# Fitting a nanobody to the strands and loops of an acylphosphatase

How does a binder grip a surface where oily and charged side chains lie side by side? It has to cover the nonpolar groups without stranding charges away from water. That is the problem posed by this site on an acylphosphatase from a Chloroflexota bacterium. All structures here are predicted, and every binding outcome is computed from them rather than measured.

Target sequence: MANAAGVAGPVSAERLTVRVAGRVQGVGFRWWVRRQADRLGVVGWVMNADDERSIEVVAEGSATALTELEQLLHAGPPGAMVESVEAHRGPPSGEFDRFGIMRP

Starting nanobody: EVQLVESGGGLVQPGRSLTLSCAASGFTFSSYFMGWYRQAPGKQRELVAAIGRGVTYYADSVKGRFTISRDNAKNSIYLQMNSLRPEDTALYYCARKRGLFSSPEKIVWGQGTQVTVSS

Here is the predicted structure of the unmutated complex.
Amino acid sequence: MANAAGVAGPVSAERLTVRVAGRVQGVGFRWWVRRQADRLGVVGWVMNADDERSIEVVAEGSATALTELEQLLHAGPPGAMVESVEAHRGPPSGEFDRFGIMRP
Amino acid sequence: EVQLVESGGGLVQPGRSLTLSCAASGFTFSSYFMGWYRQAPGKQRELVAAIGRGVTYYADSVKGRFTISRDNAKNSIYLQMNSLRPEDTALYYCARKRGLFSSPEKIVWGQGTQVTVSS
């Protein structure tokens, strides 16, 4: 097993918080995000926002995985129209063990 | 009926700390996001911090200085404000929210507690 002798290690896990707006509700977007998150090894959740035109995504994982997820959110699944992506990075909570779909 | 009661505001010197509290009642506390907003004179009310579903969010102007927390057993949220600056002077509101980025018309507001940072 690896030991912990090093001082300067790789980038630790991060948190990505995103609002994706457009025609993004009712088009399978949340299920598609969950599938991408599972593939990327990212944990957190996705939820329809109460404005009927956006989704909220919270994701924790490696910086590389989160960058790829953010790029995917700009495109969205077939049938969606993404008009904007507002993304923020921060430290992870460490409280997620899976990626879930949440109800408001 | 839903009630949100803020407390803990006051006058403090720059560089000092203050803890705000909000006691909530009249709804299933654990099922909602909660937040702190602030409004300085002549300005729009702005989101300071939010908490829910295992995540916290902070406005850039307060990151690293403010910490939101919640205690579901006490139906309360808190805002620990460290390294206070004069520009943090505002009326601070507790808010019940349905998401991190809730529509303003869906937010339930408290009465507010004044924080004044001045020498």

Numbering runs sequentially along each chain, not by an antibody scheme. The nanobody's binding loops are CDR1, CDR2 and CDR3. Each round compares a variant with the current lead, the best design so far.

## CDR2 and the surroundings of target Trp45

What does G52F do in CDR2? It is predicted to diminish binding sharply. Binder Gly52 has no stable contact with the target, yet with phenylalanine the complex cannot be modelled reliably. Lost contacts do not explain this; the loop may need glycine's small size or flexibility.

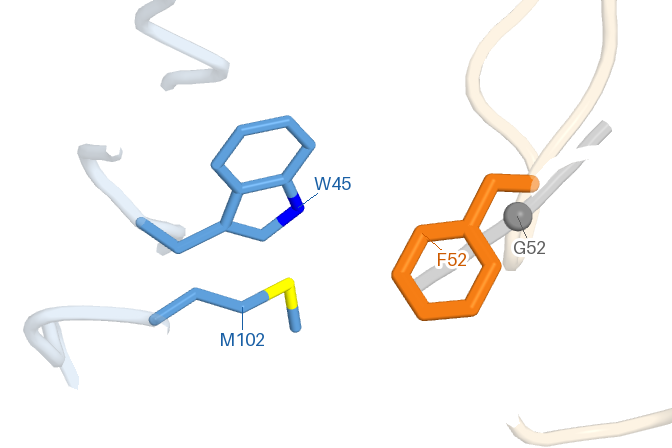
G52F near target Trp45 and Met102, with the old side chain gray, the new one orange and target residues blue. Throughout, dashed lines are the polar contacts of just the one model drawn; a bond that most other predictions lack is treated as absent in the text.

How does R53M fare next door? Predicted binding diminishes. Binder Arg53 lies against target Trp45 and Met102, and hydrogen-bonds to Trp45 through its own backbone and to the backbone of target Arg103. Methionine yields no dependable pose, perhaps because it offers a long chain without arginine's hydrogen-bonding tip.

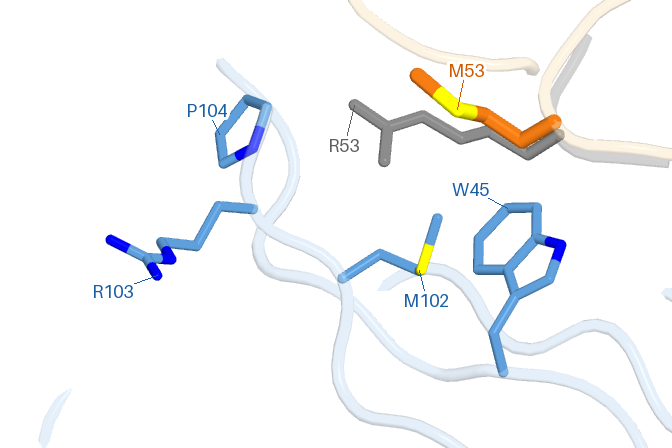
R53M beside target Trp45, Met102 and Arg103.

What follows from T56W, a large ring in CDR2? Predicted binding is essentially unchanged, so the start remains the current lead. Tryptophan keeps threonine's backbone hydrogen bond to target Arg15 and adds packing against Arg15 and Ser93. Touching more of the target does not necessarily help.

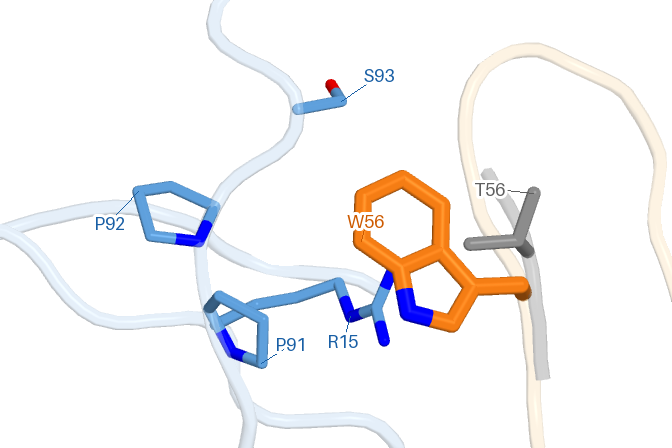
T56W with target Arg15 and Ser93.

In CDR3, what is the effect of L100H? This change is predicted to diminish binding. Binder Leu100 rests on target Trp45 while its backbone hydrogen-bonds to target Glu56. The histidine variant cannot be placed with confidence; a flat, polar ring may suit this spot less well than leucine's hydrocarbon.

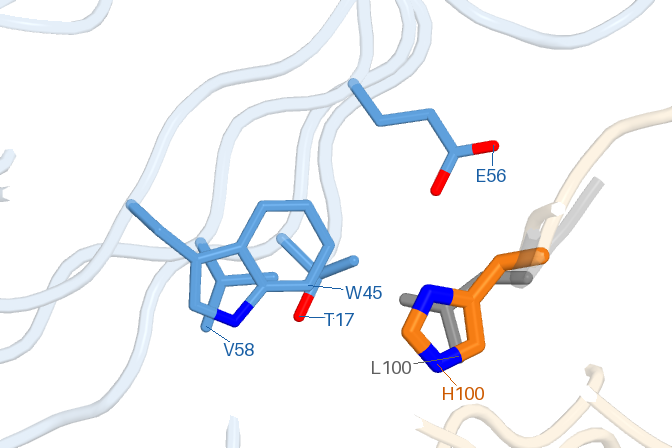
L100H among target Thr17, Trp45, Glu56 and Val58.

What if CDR3 takes R98Y and L100N together? The pair greatly diminishes predicted binding. In the current lead, binder Arg98 meets target Asp50 and binder Leu100 meets target Trp45, whereas the variant has no trustworthy pose. Losing the positive charge, the nonpolar side chain or both could be responsible.

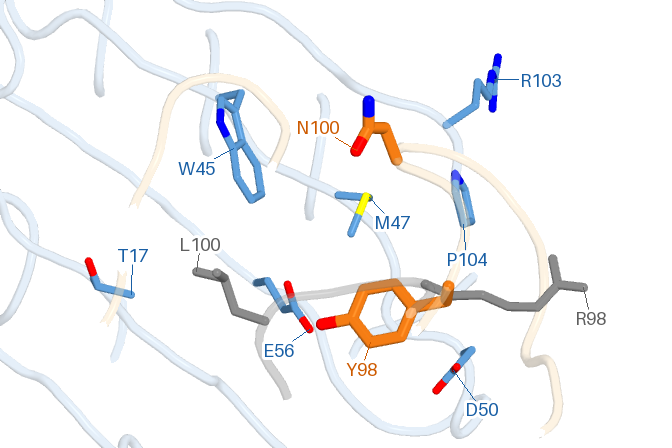
R98Y and L100N laid onto the earlier design's pose, near target Trp45, Asp50 and Glu56.

## CDR2 beside target Arg15 and His88

How does an acid perform in CDR2, through T56E? It is predicted to boost binding, and this variant becomes the current lead. Threonine's backbone hydrogen bond to target Arg15 disappears, but binder Gly54 gains one. The new glutamate only grazes Arg15, so the benefit may come from the shifted bond or from attraction between opposite charges.

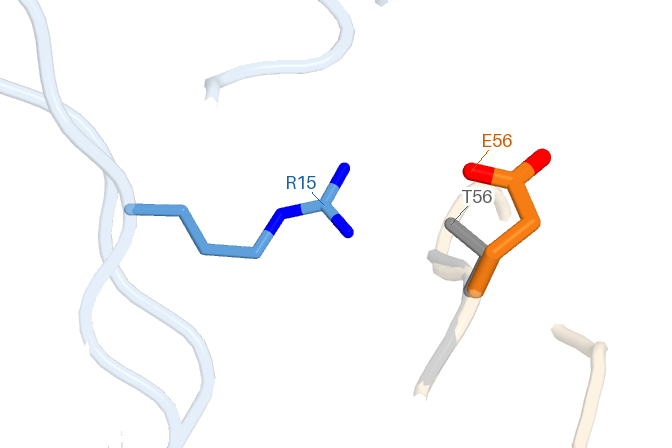
T56E next to target Arg15.

With that glutamate in place, what does V55W do? A steep drop in binding is predicted. Binder Val55 nestles among target Arg15, Trp45 and Val58. With tryptophan no convincing complex emerges, which suggests that the space cannot hold a double ring.

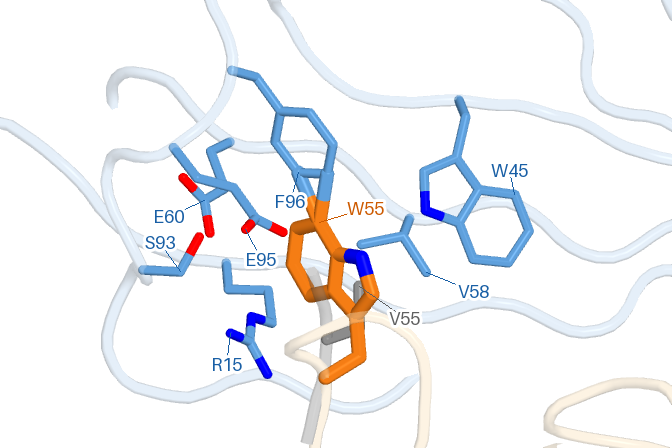
V55W amid target Arg15, Trp45, Val58 and Phe96.

What comes of pairing G54R in CDR2 with R98H in CDR3? Together they are predicted to diminish binding severely. Binder Gly54 supplies the backbone bond to target Arg15, and binder Arg98 leans on target Asp50. The variant's placement is too uncertain to trace either contact, and neither change can be blamed alone.

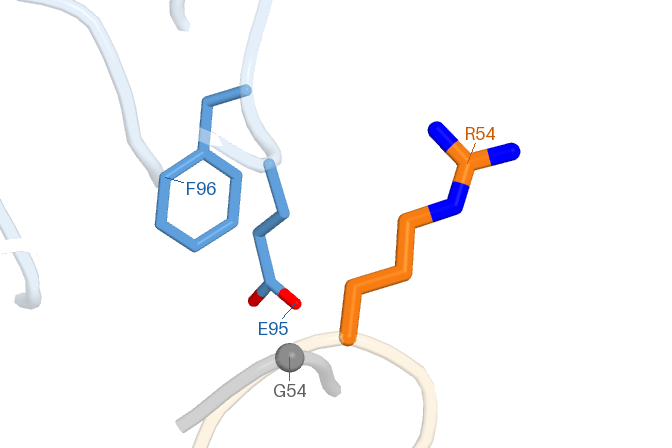
G54R near target Glu95 and Phe96.

And Y57Q in CDR2 with S102T in CDR3? Predicted binding holds level, and the current lead stays. Binder Tyr57 packs against target His88, whereas glutamine just brushes His88 and Thr17. Binder position 102 makes only marginal contact either way.

Elsewhere, binder Arg98 gains a salt bridge to target Asp50 and binder Phe101 reaches target Val18, while binder Ser103 loses its backbone bond to Asp50. These shifts may cancel out.

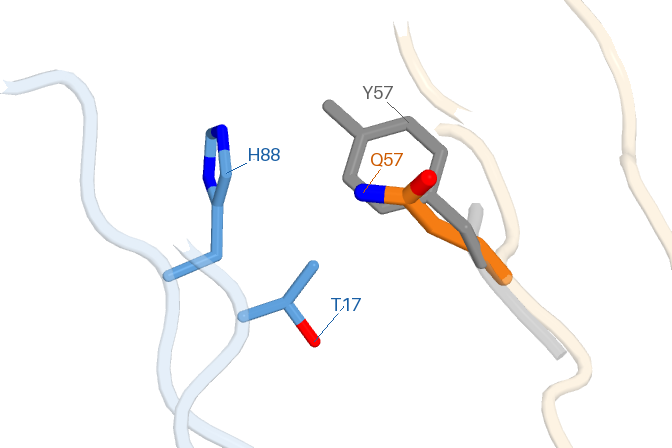
Y57Q with target Thr17 and His88.

## The target's strands and acidic loop

What happens when CDR3 receives F101W and S103D? The pair is predicted to boost binding strongly, and both changes join the current lead. Binder Trp101 retains phenylalanine's packing on target Thr17, Arg19 and Glu56, along with the backbone bond to Glu56, and extends to Val18 and His88.

Binder Asp103 keeps serine's backbone bond to target Asp50 and now presses against Asp50 and Asp51, despite their like charges. Broader coverage plausibly helps, though this round cannot divide the credit.

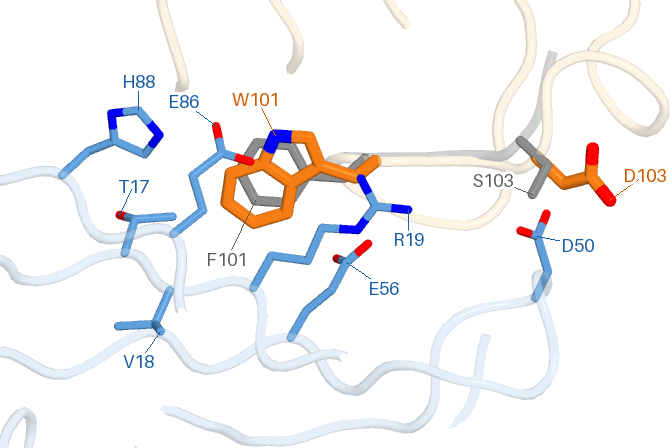
F101W and S103D with target Thr17, Val18, Arg19, Asp50, Glu56 and His88.

What does R98I do on its own? Predicted binding diminishes dramatically. Binder Arg98 sits against target Asp50, and the isoleucine variant finds no reliable pose. A long, positive side chain probably complements this acidic loop in a way that a branched hydrocarbon cannot.

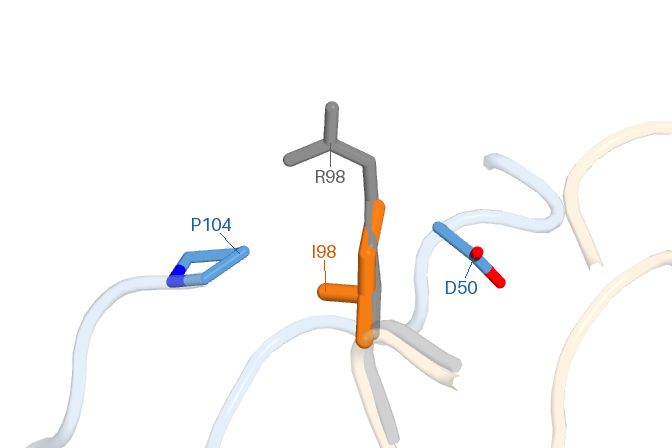
R98I near target Asp50 and Pro104.

How do Y57D and W101L fare together? They are predicted to diminish binding heavily. Binder Asp57 scarcely reaches target His88, on which tyrosine rests. Binder Leu101 holds on to target Arg19 and Glu56 but gives up Thr17, Val18 and His88, and binder Val55 loses touch with target Trp45. Thinner packing across the strands is a likely cause, with each change's share unknown.

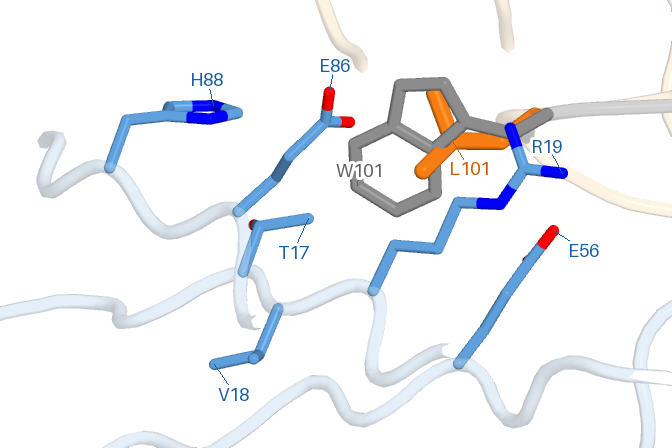
W101L with target Thr17, Val18, Arg19, Glu56 and His88.

Back in CDR2, what about V55A? A boost in binding is predicted, and alanine is carried forward. Valine contacts target Arg15, Trp45 and Val58, while alanine touches only Val58. The contacts alone do not explain the gain, but alongside the tryptophan result it suggests a cramped spot where less bulk lets the loop settle.

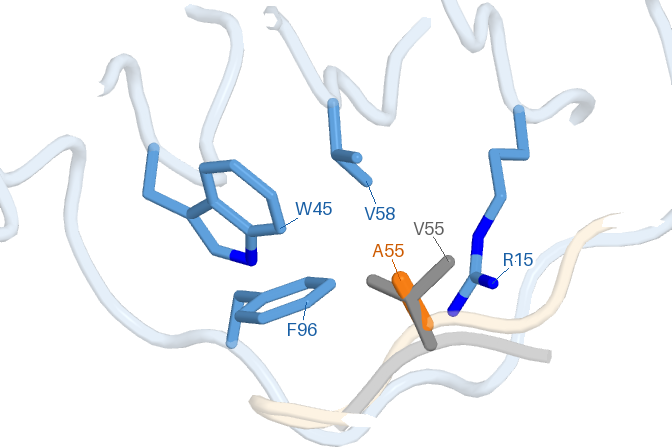
V55A among target Arg15, Trp45, Val58 and Phe96.

What results from combining Y57S with R98Y? Modelled binding is greatly diminished. Binder Ser57 has no lasting contact to replace tyrosine's with target His88. Binder Tyr98 still lies against target Asp50, though without arginine's charge, and binder Asp103 parts from target Asp51. Losing that charge would fit the R98I result, but the serine may contribute too.

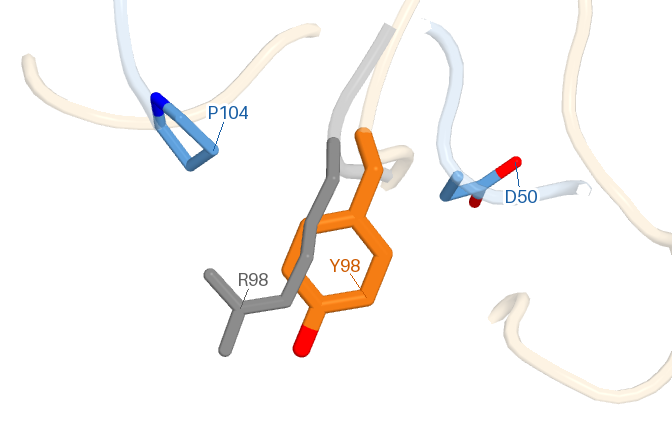
R98Y beside target Asp50 and Pro104.

How does L100H behave in the current lead? Here it is predicted to diminish binding sharply. Binder Leu100 now shows only its backbone bond to target Glu56, yet histidine again leaves the pose uncertain. Histidine could make that same bond, so side-chain shape or polarity is the likelier cause.

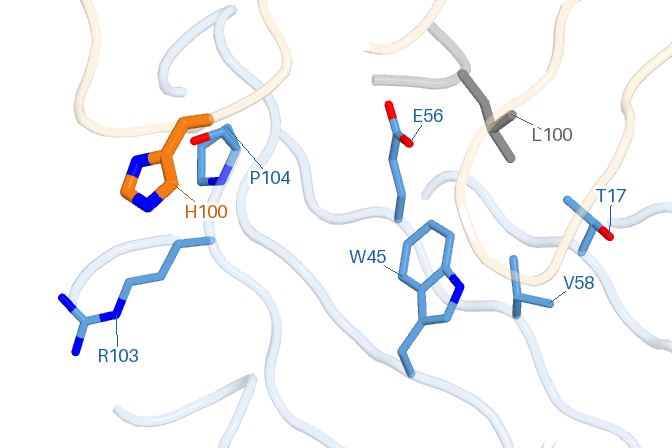
L100H laid onto the earlier design's pose, near target Thr17, Trp45 and Glu56.

## The binder's aromatic side chains

What does removing a hydroxyl through Y57F do? It leaves predicted binding about the same, and the current lead keeps tyrosine. Either ring rests against target His88, so the hydroxyl at this CDR2 position appears to add little.

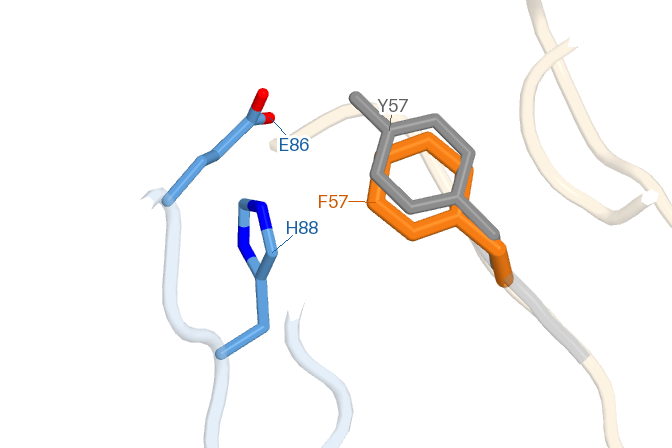
Y57F with target Glu86 and His88.

What is the effect of a positive charge in CDR3, through W101K? A large loss of binding is predicted. Binder Trp101 spans target Thr17, Val18, Arg19, Glu56 and His88, while lysine produces no credible pose. Although it might pair with target Glu56, its slim chain cannot cover the same surface and may be repelled by Arg19.

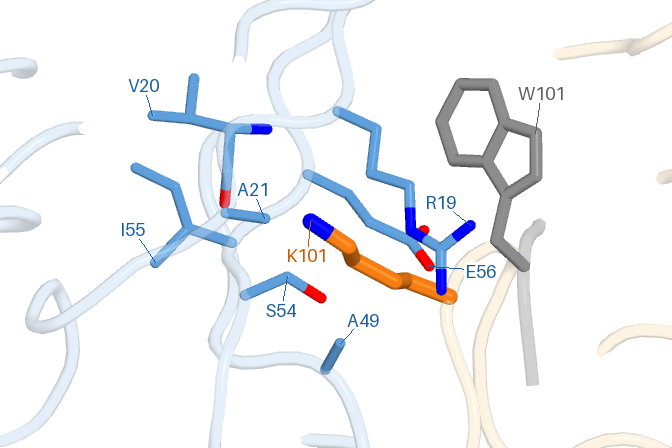
W101K laid onto the earlier design's pose, near target Arg19, Ala49 and Glu56.

What about F33N in CDR1 alongside G99Q in CDR3? This combination is predicted to diminish binding drastically. Binder Phe33 covers target Trp45 and Met47, and binder Gly99 skims target Met47 and Glu56. The variant cannot be positioned reliably. Lost nonpolar packing and crowding by glutamine are both plausible, and the round does not separate them.

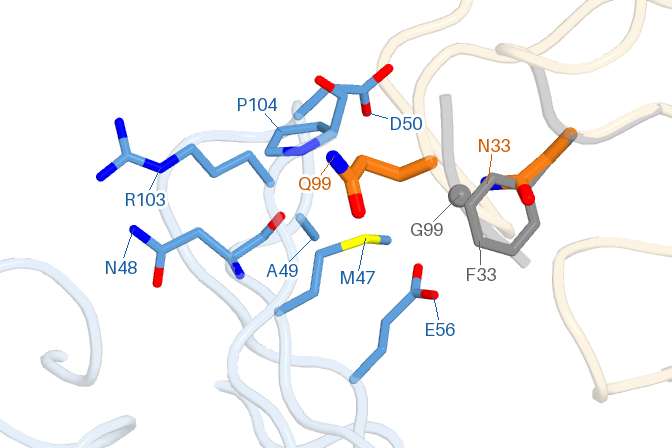
G99Q and F33N laid onto the earlier design's pose, near target Met47, Asp50 and Glu56.

What happens if W101F restores the original ring? Predicted binding diminishes. Phenylalanine preserves the contacts with target Thr17, Arg19 and Glu56, including the backbone bond, but falls short of Val18 and His88. Because binder Asp103 stays put, this isolates a contribution from tryptophan, probably through its wider reach.

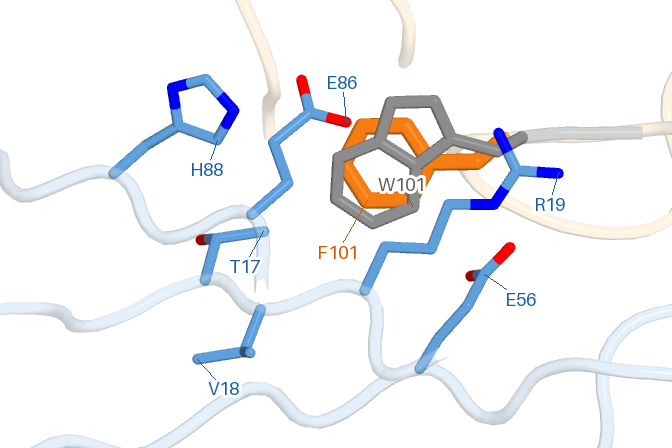
W101F with target Thr17, Val18, Arg19, Glu56 and His88.

## The whole interface

The best design overall carries V55A, T56E, F101W and S103D, which together are predicted to boost binding far above the start. Its interface is modelled with confidence and includes a salt bridge from binder Glu56 to target Arg15.

Final nanobody: EVQLVESGGGLVQPGRSLTLSCAASGFTFSSYFMGWYRQAPGKQRELVAAIGRGAEYYADSVKGRFTISRDNAKNSIYLQMNSLRPEDTALYYCARKRGLWSDPEKIVWGQGTQVTVSS

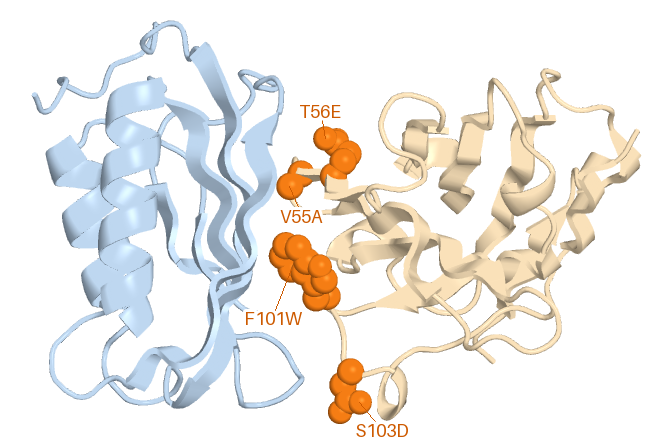
The whole final complex, with the target pale blue, the binder pale orange and side chains that differ from the start as orange spheres.

What does this target want from a binder? The predictions favor broad packing on its strands, with complementary charges nearby. In CDR3, that means tryptophan at 101 across the strands, leucine at 100, and arginine at 98 beside target Asp50. Binder Asp103 and Lys106 also hold that acidic loop, and Phe33 in CDR1 covers target Trp45 and Met47, though none of these is tested alone.

In CDR2, the predictions favor arginine at 53 against target Trp45 and Met102, a small alanine at 55, and glutamate at 56 near target Arg15, where binder Gly54 adds a backbone bond. Tyrosine and phenylalanine serve equally at 57, and glutamine is tolerated there in one pairing. They disfavor bulky rings at binder positions 52 and 55, loss of either arginine, polar replacements for Leu100, and smaller side chains in place of Trp101.